# A nanobody against a DPANN phosphatase-domain protein

The target is a protein from the DPANN group that contains a tyrosine-specific protein phosphatase domain. The site combines helices and loops with the start of the chain.

Target sequence, possibly a single domain: MDLEILSLLEACEYRPKNRTYALRIASPKHLYESPVFDLVNSPLYTIVTYAFEDENPPRLYHSLTESLAKQILTDFKDRGLDQDTLLVHCSRGQNRSPAVGMALNDIFGLGYDRKVLKQKFPEANWHVYRRLLEVSKAI

Starting nanobody: DVQLQASGGGSVQAGGSLRLSCVASQNIPSTGAMGWYRQVPGSQRERVALINERFIDYAGSVEGRFTISRDNAKNSIYLQMNNLKPEDSAVYYCRAFQGGSYWGQGTQVTVSS

Predicted starting complex, target first:
């Protein structure tokens, strides 16, 4: 499965070449403003959108709820694993989307090297990653 | 690149069983997912079963009837298909996740009523 970890601007310019599961991460405060940054209109997209904050320091690391993490994993298992490409984006593409991308890679065995991903995205939100790994034990 | 060879397809009557095998040309780490997909003409490939060291997952339509297994020493996965139905008739493909996707040639399964 191809893995695309992108910023919002990169995602809006992306043109799918095959069946693409687009996992969109928005800030809750900007969710109602998202329509101005739509992805390319394509029948190849399956689009899912989630809202949670990029909170890093530890005092706020629970922004991704257990129930939302479970929904992300269940949706990917049920709808994403049929696709050819996983696209994950947030605003900057440096914190939330790399954490989700790395978590899905490790949980579902997409076969990407964890060290290479960590070197490319050193600011990935590890609280988001850890939350997804913890919840994956129950799915 | 990884090459996958699927085998064990054939024709059976409804209620029958088949066992599919898939051999990878090289080692796929136990953390990497492998699985079975199927396709009927005019439709997209659909997931049947996936396995890695963390999970085993089945499509709802085959749960309880099909069993996926993996032998890492033989670079192989298997699909035991029991209580086969005419709607299970398809070309079955194995898939390996190794940074991309690698697909076998497929093996035909035909279930007659």
């Amino acid at each position: 499965m191809d893995l695309e970890i992108l910023s919002l601007l990169e995602a809006c310019e992306y043109r799918p070449k095959n069946r693409t599961y687009a996992l969109r991460i928005a800030s809750p405060k900007h969710l109602y403003e998202s329509p101005v940054f739509d992805l390319v209109n394509s029948p190849l997209y399956t689009i899912v959108t989630y809202a949670f904050e990029d909170e890093n320091p530890p005092r706020l690391y629970h922004s991704l709820t257990e129930s939302l993490a479970k929904q992300i994993l269940t949706d990917f298992k049920d709808r994403g694993l049929d696709q050819d490409t996983l696209l994950v984006h947030c605003s900057r593409g440096q914190n939330r989307s790399p954490a989700v991308g790395m978590a899905l890679n490790d949980i579902f065995g997409l076969g990407y090297d964890r060290k290479v991903l960590k070197q490319k995205f050193p600011e990935a939100n590890w609280h988001v990653y850890r939350r997804l790994l913890e919840v994956s034990k129950a799915i | 690149d990884v090459q996958l060879q699927a085998s064990g397809g054939g024709s059976v009557q409804a209620g029958g069983s088949l066992r599919l095998s898939c051999v990878a040309s090289q080692n796929i780490p136990s953390t990497g997912a492998m699985g079975w997909y199927r396709q009927v003409p005019g439709s997209q490939r659909e997931r049947v079963a996936l396995i890695n060291e963390r999970f085993i997952d089945y499509a709802g339509s085959v749960e309880g009837r099909f069993t996926i297994s993996r032998d890492n020493a033989k670079n192989s996965i298997y699909l035991q298909m029991n209580n086969l139905k005419p709607e299970d008739s398809a070309v079955y493909y194995c898939r390996a996740f190794q940074g991309g996707s690698y697909w076998g040639q497929g093996t035909q399964v035909t279930v007659s009523s």

All structures and binding effects here are computed, not measured, and may be mistaken. Numbering runs sequentially along each chain and follows no antibody scheme. Every mutation is in the nanobody, and each trial is built on and compared with the running best.

## CDR2 and CDR3

Do F55M and Q98L together make a weaker or stronger partner for the target? Stronger, by prediction, and both are carried forward. In CDR2, flexible Met55 rests against the target's Phe108, as Phe55 did. In CDR3, Leu98 only grazes the target's Leu110 and Gly111, like Gln98 before it. These contacts neither explain the gain nor show which mutation supplies it.

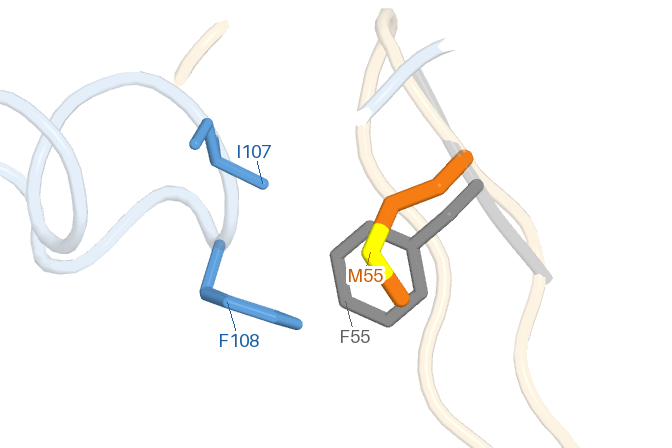
F55M beside the target's Ile107 and Phe108, with the old side chain gray, the new one orange and target residues blue. Throughout, dashed lines are the polar contacts of just the one model drawn; some don't hold up in repeat predictions, and the text doesn't count them.

Is binding tighter or looser after N52Y with G99V? Much looser, as modelled, so neither stays. CDR2's Asn52 hydrogen-bonds to the target backbone at Ile107 and Phe108, and CDR3's Gly99 bonds to Leu110, Gly111 and Tyr112. The variant cannot be placed reliably. Either larger side chain might disrupt this close approach.

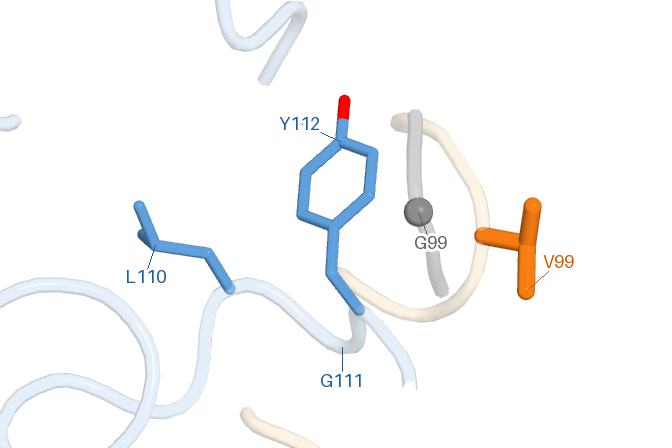
G99V laid onto the earlier design's pose, with the target's Leu110, Gly111 and Tyr112.

Would you keep or drop G99L? Predicted binding hardly shifts, so the running best retains glycine. Leu99 gives up glycine's backbone hydrogen bonds but lies against the target's Tyr112, to which the nanobody's Gly100 now bonds. The gains may offset the losses, so glycine is apparently not essential here.

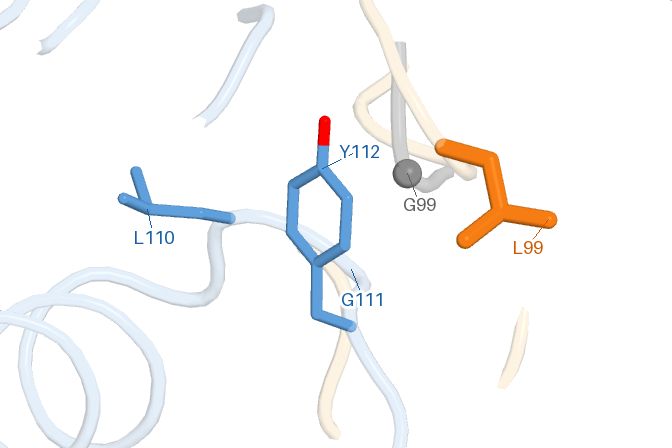
G99L with the target's Leu110, Gly111 and Tyr112.

What happens to binding with L98G? It is expected to decrease, and Leu98 stays. Both residues merely brush the target's Leu110 and Gly111. However, the nanobody's Gly99 loses its bond to Gly111, and its Arg47 leaves the target's Leu81. An extra glycine may make CDR3 too flexible.

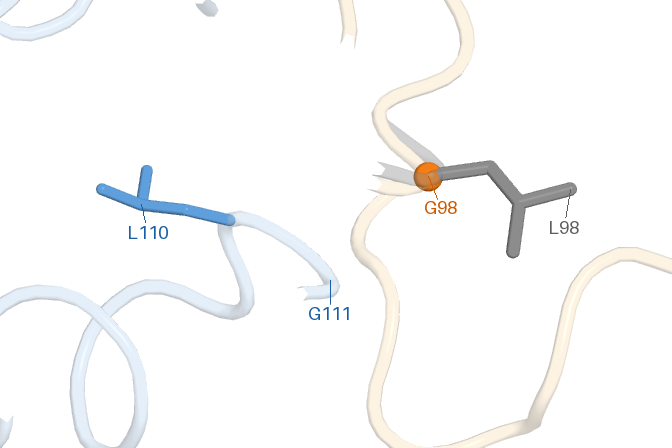
L98G with the target's Leu110 and Gly111.

Is R54A with G100S an upgrade or a downgrade? A large predicted downgrade, and both are discarded. CDR2's Arg54 bonds to the target's Asp106 backbone and lies along Ile107, which short Ala54 scarcely reaches. In CDR3, Ser100 loses glycine's backbone bond to the target's Met1, though Gly99 picks one up. The nanobody's bonds from Asn52 to Phe108 and from Gly99 to Tyr112 also disappear. Either mutation could be responsible.

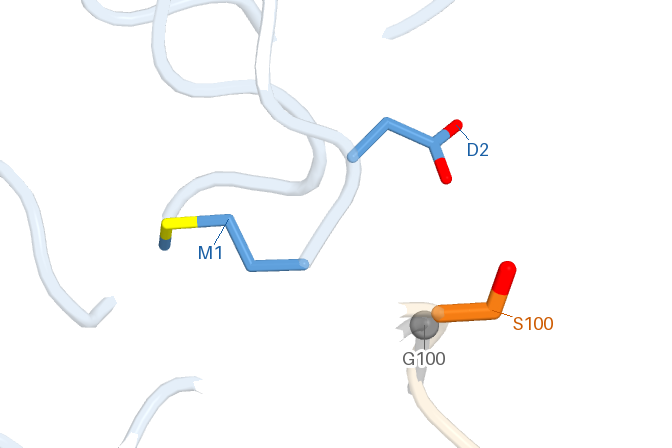
G100S with the target's Met1 and Asp2.

## Around the target's Leu110 and Leu81

Is the F97V variant a weaker or stronger partner? Far weaker, the prediction suggests, so it is set aside. CDR3's Phe97 nestles against the target's Met1 and Leu110, whereas the valine variant has no dependable pose. Valine is probably too short to cover this hydrophobic patch.

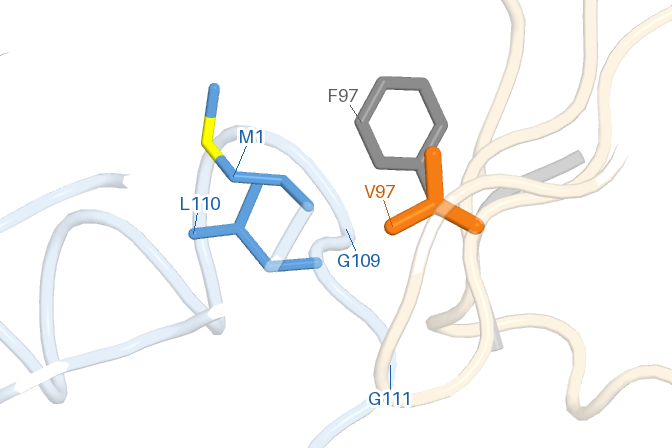
F97V with the target's Met1, Gly109, Leu110 and Gly111.

Is binding tighter or looser after D57W with R95T? Much looser, by computation, and neither is kept. CDR2's Asp57 forms a salt bridge with the target's Lys77, while Arg95, at the base of CDR3, bonds to the target's Leu81 and Gln83 backbone. Tryptophan cannot pair charges and threonine lacks arginine's reach, but no reliable pose emerges and their effects are entangled.

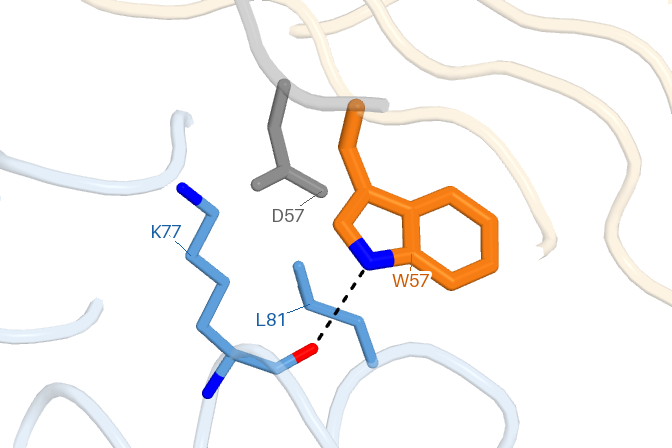
D57W with the target's Lys77 and Leu81.

Would you keep or drop F97L? Drop it, as predicted binding suffers. Leu97 preserves contact with the target's Met1 and Leu110 and adds Gly109. It costs less than valine yet falls short of phenylalanine, suggesting that a broad hydrophobic ring fits best.

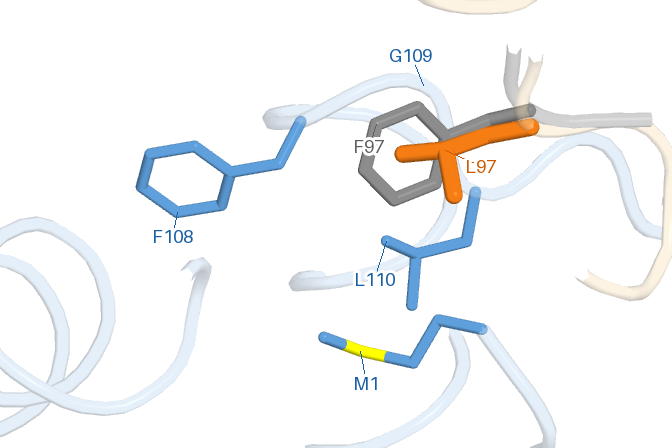
F97L with the target's Met1, Phe108, Gly109 and Leu110.

## CDR1 and the target's Lys77–Leu81 patch

What happens to binding with G32N? It is predicted to increase, and Asn32 joins the running best. In CDR1, Gly32 skims the target's Gly109, and asparagine adds only a faint touch on Gly111. The contacts offer little explanation, though replacing glycine could steady the loop.

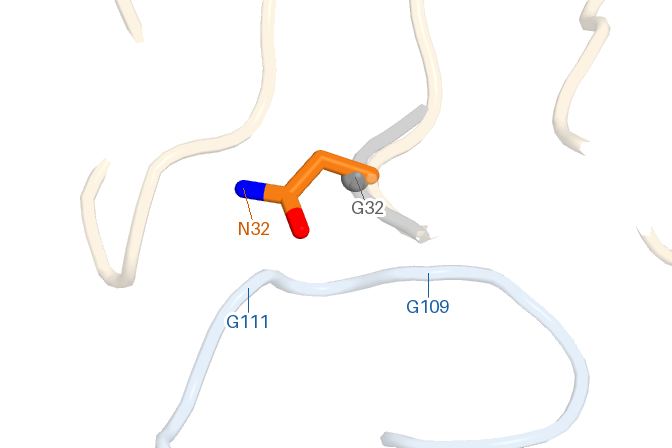
G32N with the target's Gly109 and Gly111.

Is D57L an upgrade or a downgrade? A modelled upgrade, and it is carried forward. Leu57 gives up the salt bridge but still leans on the target's Lys77, whose long hydrocarbon stem can suit a nonpolar partner. The nanobody framework also rearranges. Tyr37 moves its hydrogen bond from the target's Leu81 to Asp82, and both it and Arg47 settle against Asp82, while Gln44 leaves the target's Arg19. This shift may contribute to the gain.

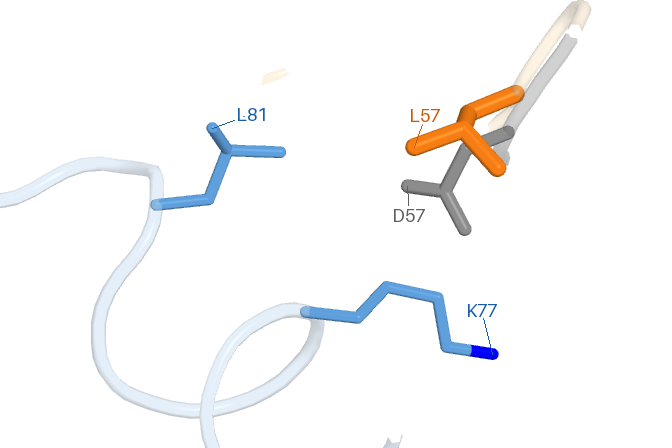
D57L with the target's Lys77 and Leu81.

Do L57F and F97N together make a weaker or stronger partner? Much weaker, by prediction, and both are rejected. Phe57 keeps contact with the target's Lys77 and adds Phe108. Asn97 bonds to the target's Gly109 backbone and still meets Leu110, but loses Met1 and Leu81. The framework's packing against the target's Asp82 also goes. Losing the ring at 97 is a plausible cause, given the valine and leucine results, but Phe57 may contribute.

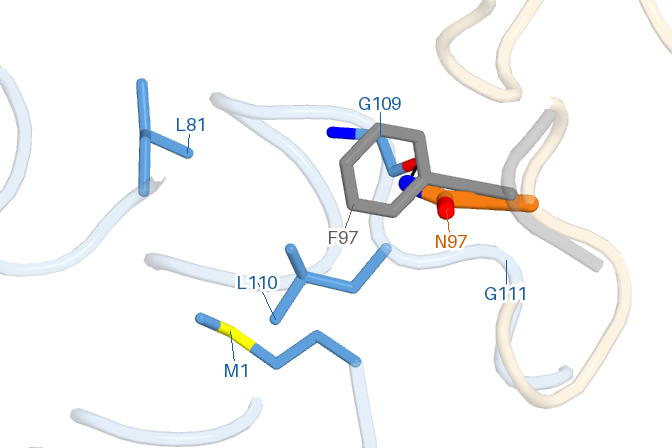
F97N with the target's Met1, Leu81, Gly109, Leu110 and Gly111.

Is binding tighter or looser after L50K? Far looser, as computed, so CDR2 retains Leu50. Lysine sits against the target's Leu81 as leucine does, and even adds a hydrogen bond to the target's Phe108 backbone. Burying a charge among hydrophobic side chains probably costs more than that bond returns.

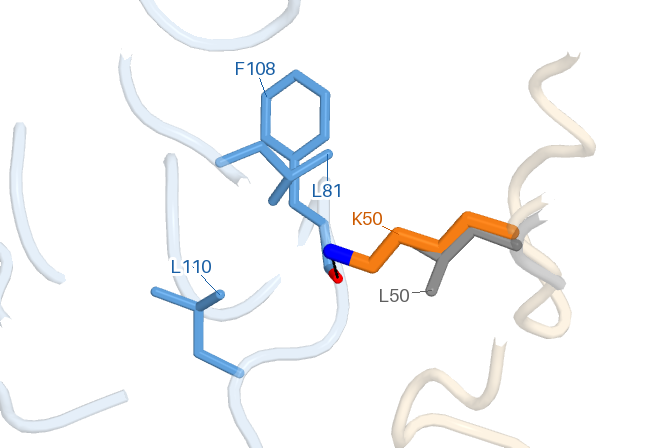
L50K with the target's Leu81, Phe108 and Leu110.

Would you keep or drop R95T on its own? Drop it, since predicted binding suffers greatly. Arg95 bonds to the target's Leu81 backbone, which threonine is probably too short to reach, and no trustworthy pose results. This mutation could account for the earlier loss with D57W, leaving tryptophan's own effect unknown.

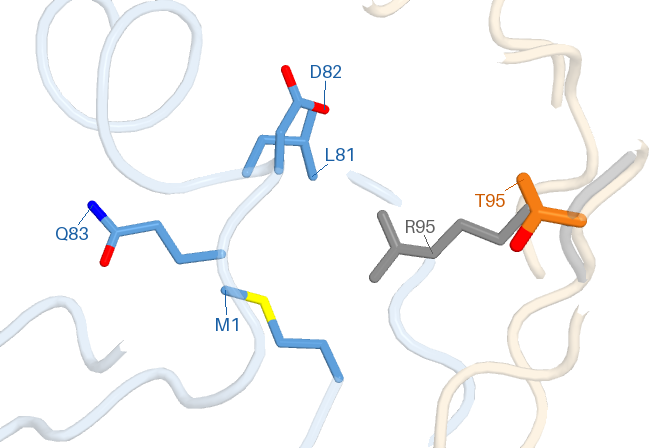
R95T laid onto the earlier design's pose, with the target's Met1, Leu81, Asp82 and Gln83.

## Near the target's Met1 and Tyr112

What happens to binding with T31F and G99V? It is expected to fall sharply, so neither stays. In CDR1, Thr31 grazes the target's Gly109, whereas Phe31 presses on Asp106. Val99 trades glycine's backbone bonds for packing against the target's Tyr112. The nanobody's Leu98 gains a bond to Met1, but its Asn52, Arg54 and Ser101 each lose one to the target backbone. Valine's branching near the backbone might hurt where leucine does not, but G99V is never tested alone.

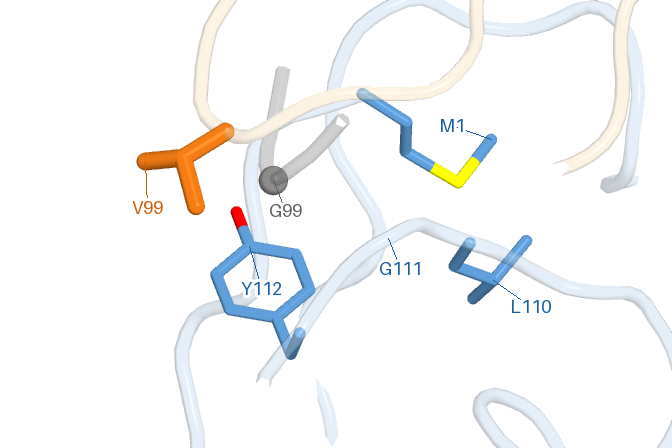
G99V with the target's Met1, Leu110, Gly111 and Tyr112.

Is G100M an upgrade or a downgrade? A predicted downgrade, so Gly100 remains. Met100 loses the backbone bond to the target's Met1 and makes only glancing contact there and at Asp2 and Tyr112. The nanobody's Gly99 also lets go of Tyr112. The serine variant loses these same bonds, suggesting that this stretch of CDR3 fits best without a side chain at 100.

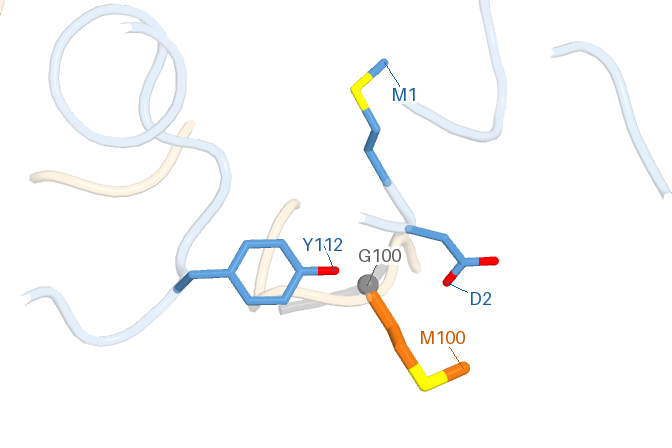
G100M with the target's Met1, Asp2 and Tyr112.

Is the S101T variant a weaker or stronger partner? Neither, as modelled, and Ser101 stays in CDR3. Both residues carry a hydroxyl and bond to the target's Met1 backbone, so the added methyl seems to matter little.

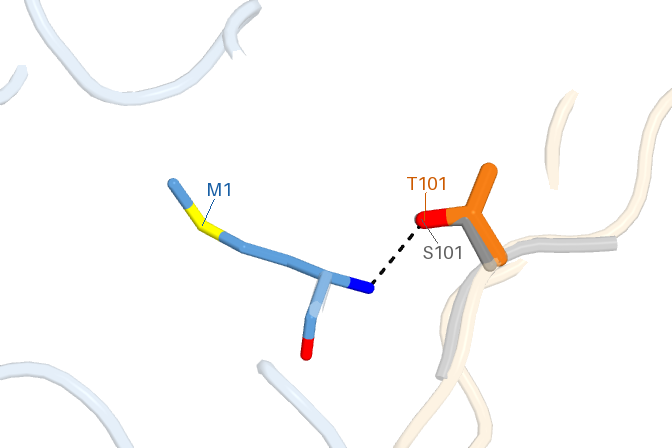
S101T with the target's Met1.

## The whole interface

The overall best design carries G32N, F55M, D57L and Q98L. It is predicted to bind far better than the starting nanobody, with a confidently modelled interface.

Final nanobody: DVQLQASGGGSVQAGGSLRLSCVASQNIPSTNAMGWYRQVPGSQRERVALINERMILYAGSVEGRFTISRDNAKNSIYLQMNNLKPEDSAVYYCRAFLGGSYWGQGTQVTVSS

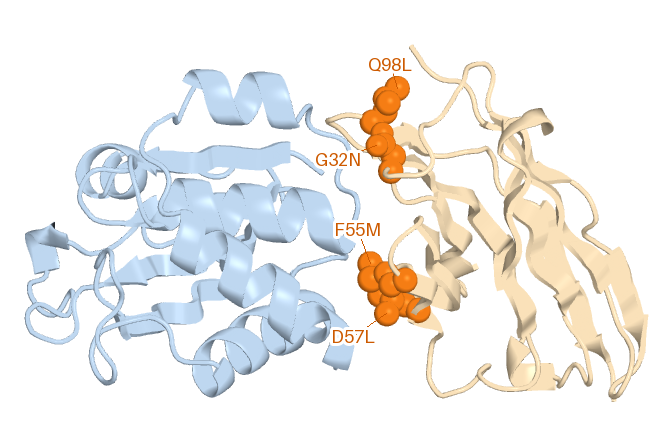
The final complex, with the target pale blue, the nanobody pale orange and side chains that differ from the start as orange spheres.

The predictions favor hydrophobic packing combined with hydrogen bonds to the target's backbone. The clearest preferences are Phe97 against the target's Met1, Leu81 and Leu110, uncharged Leu50 against Leu81, and long Arg95 reaching the Leu81 backbone. Leucine at 57 is preferred to aspartate beside the target's Lys77, and Asn32 and Leu98 each do better than glycine despite little direct contact.

Near the target's Met1, the models favor glycine at 100 and accept serine or threonine at 101, while position 99 tolerates leucine. The nanobody's Asn52, Arg54 and Met55 engage the target's Asp106–Phe108 stretch, though none is tested alone. Its Ala33 meets the target's Gly109, and its Tyr37 and Arg47 hold Asp82, all without being varied. The predictions argue against shrinking 95 or 97, putting lysine at 50 or adding bulk at 100, and an extra hydrogen bond does not rescue a side chain that otherwise suits its surroundings poorly.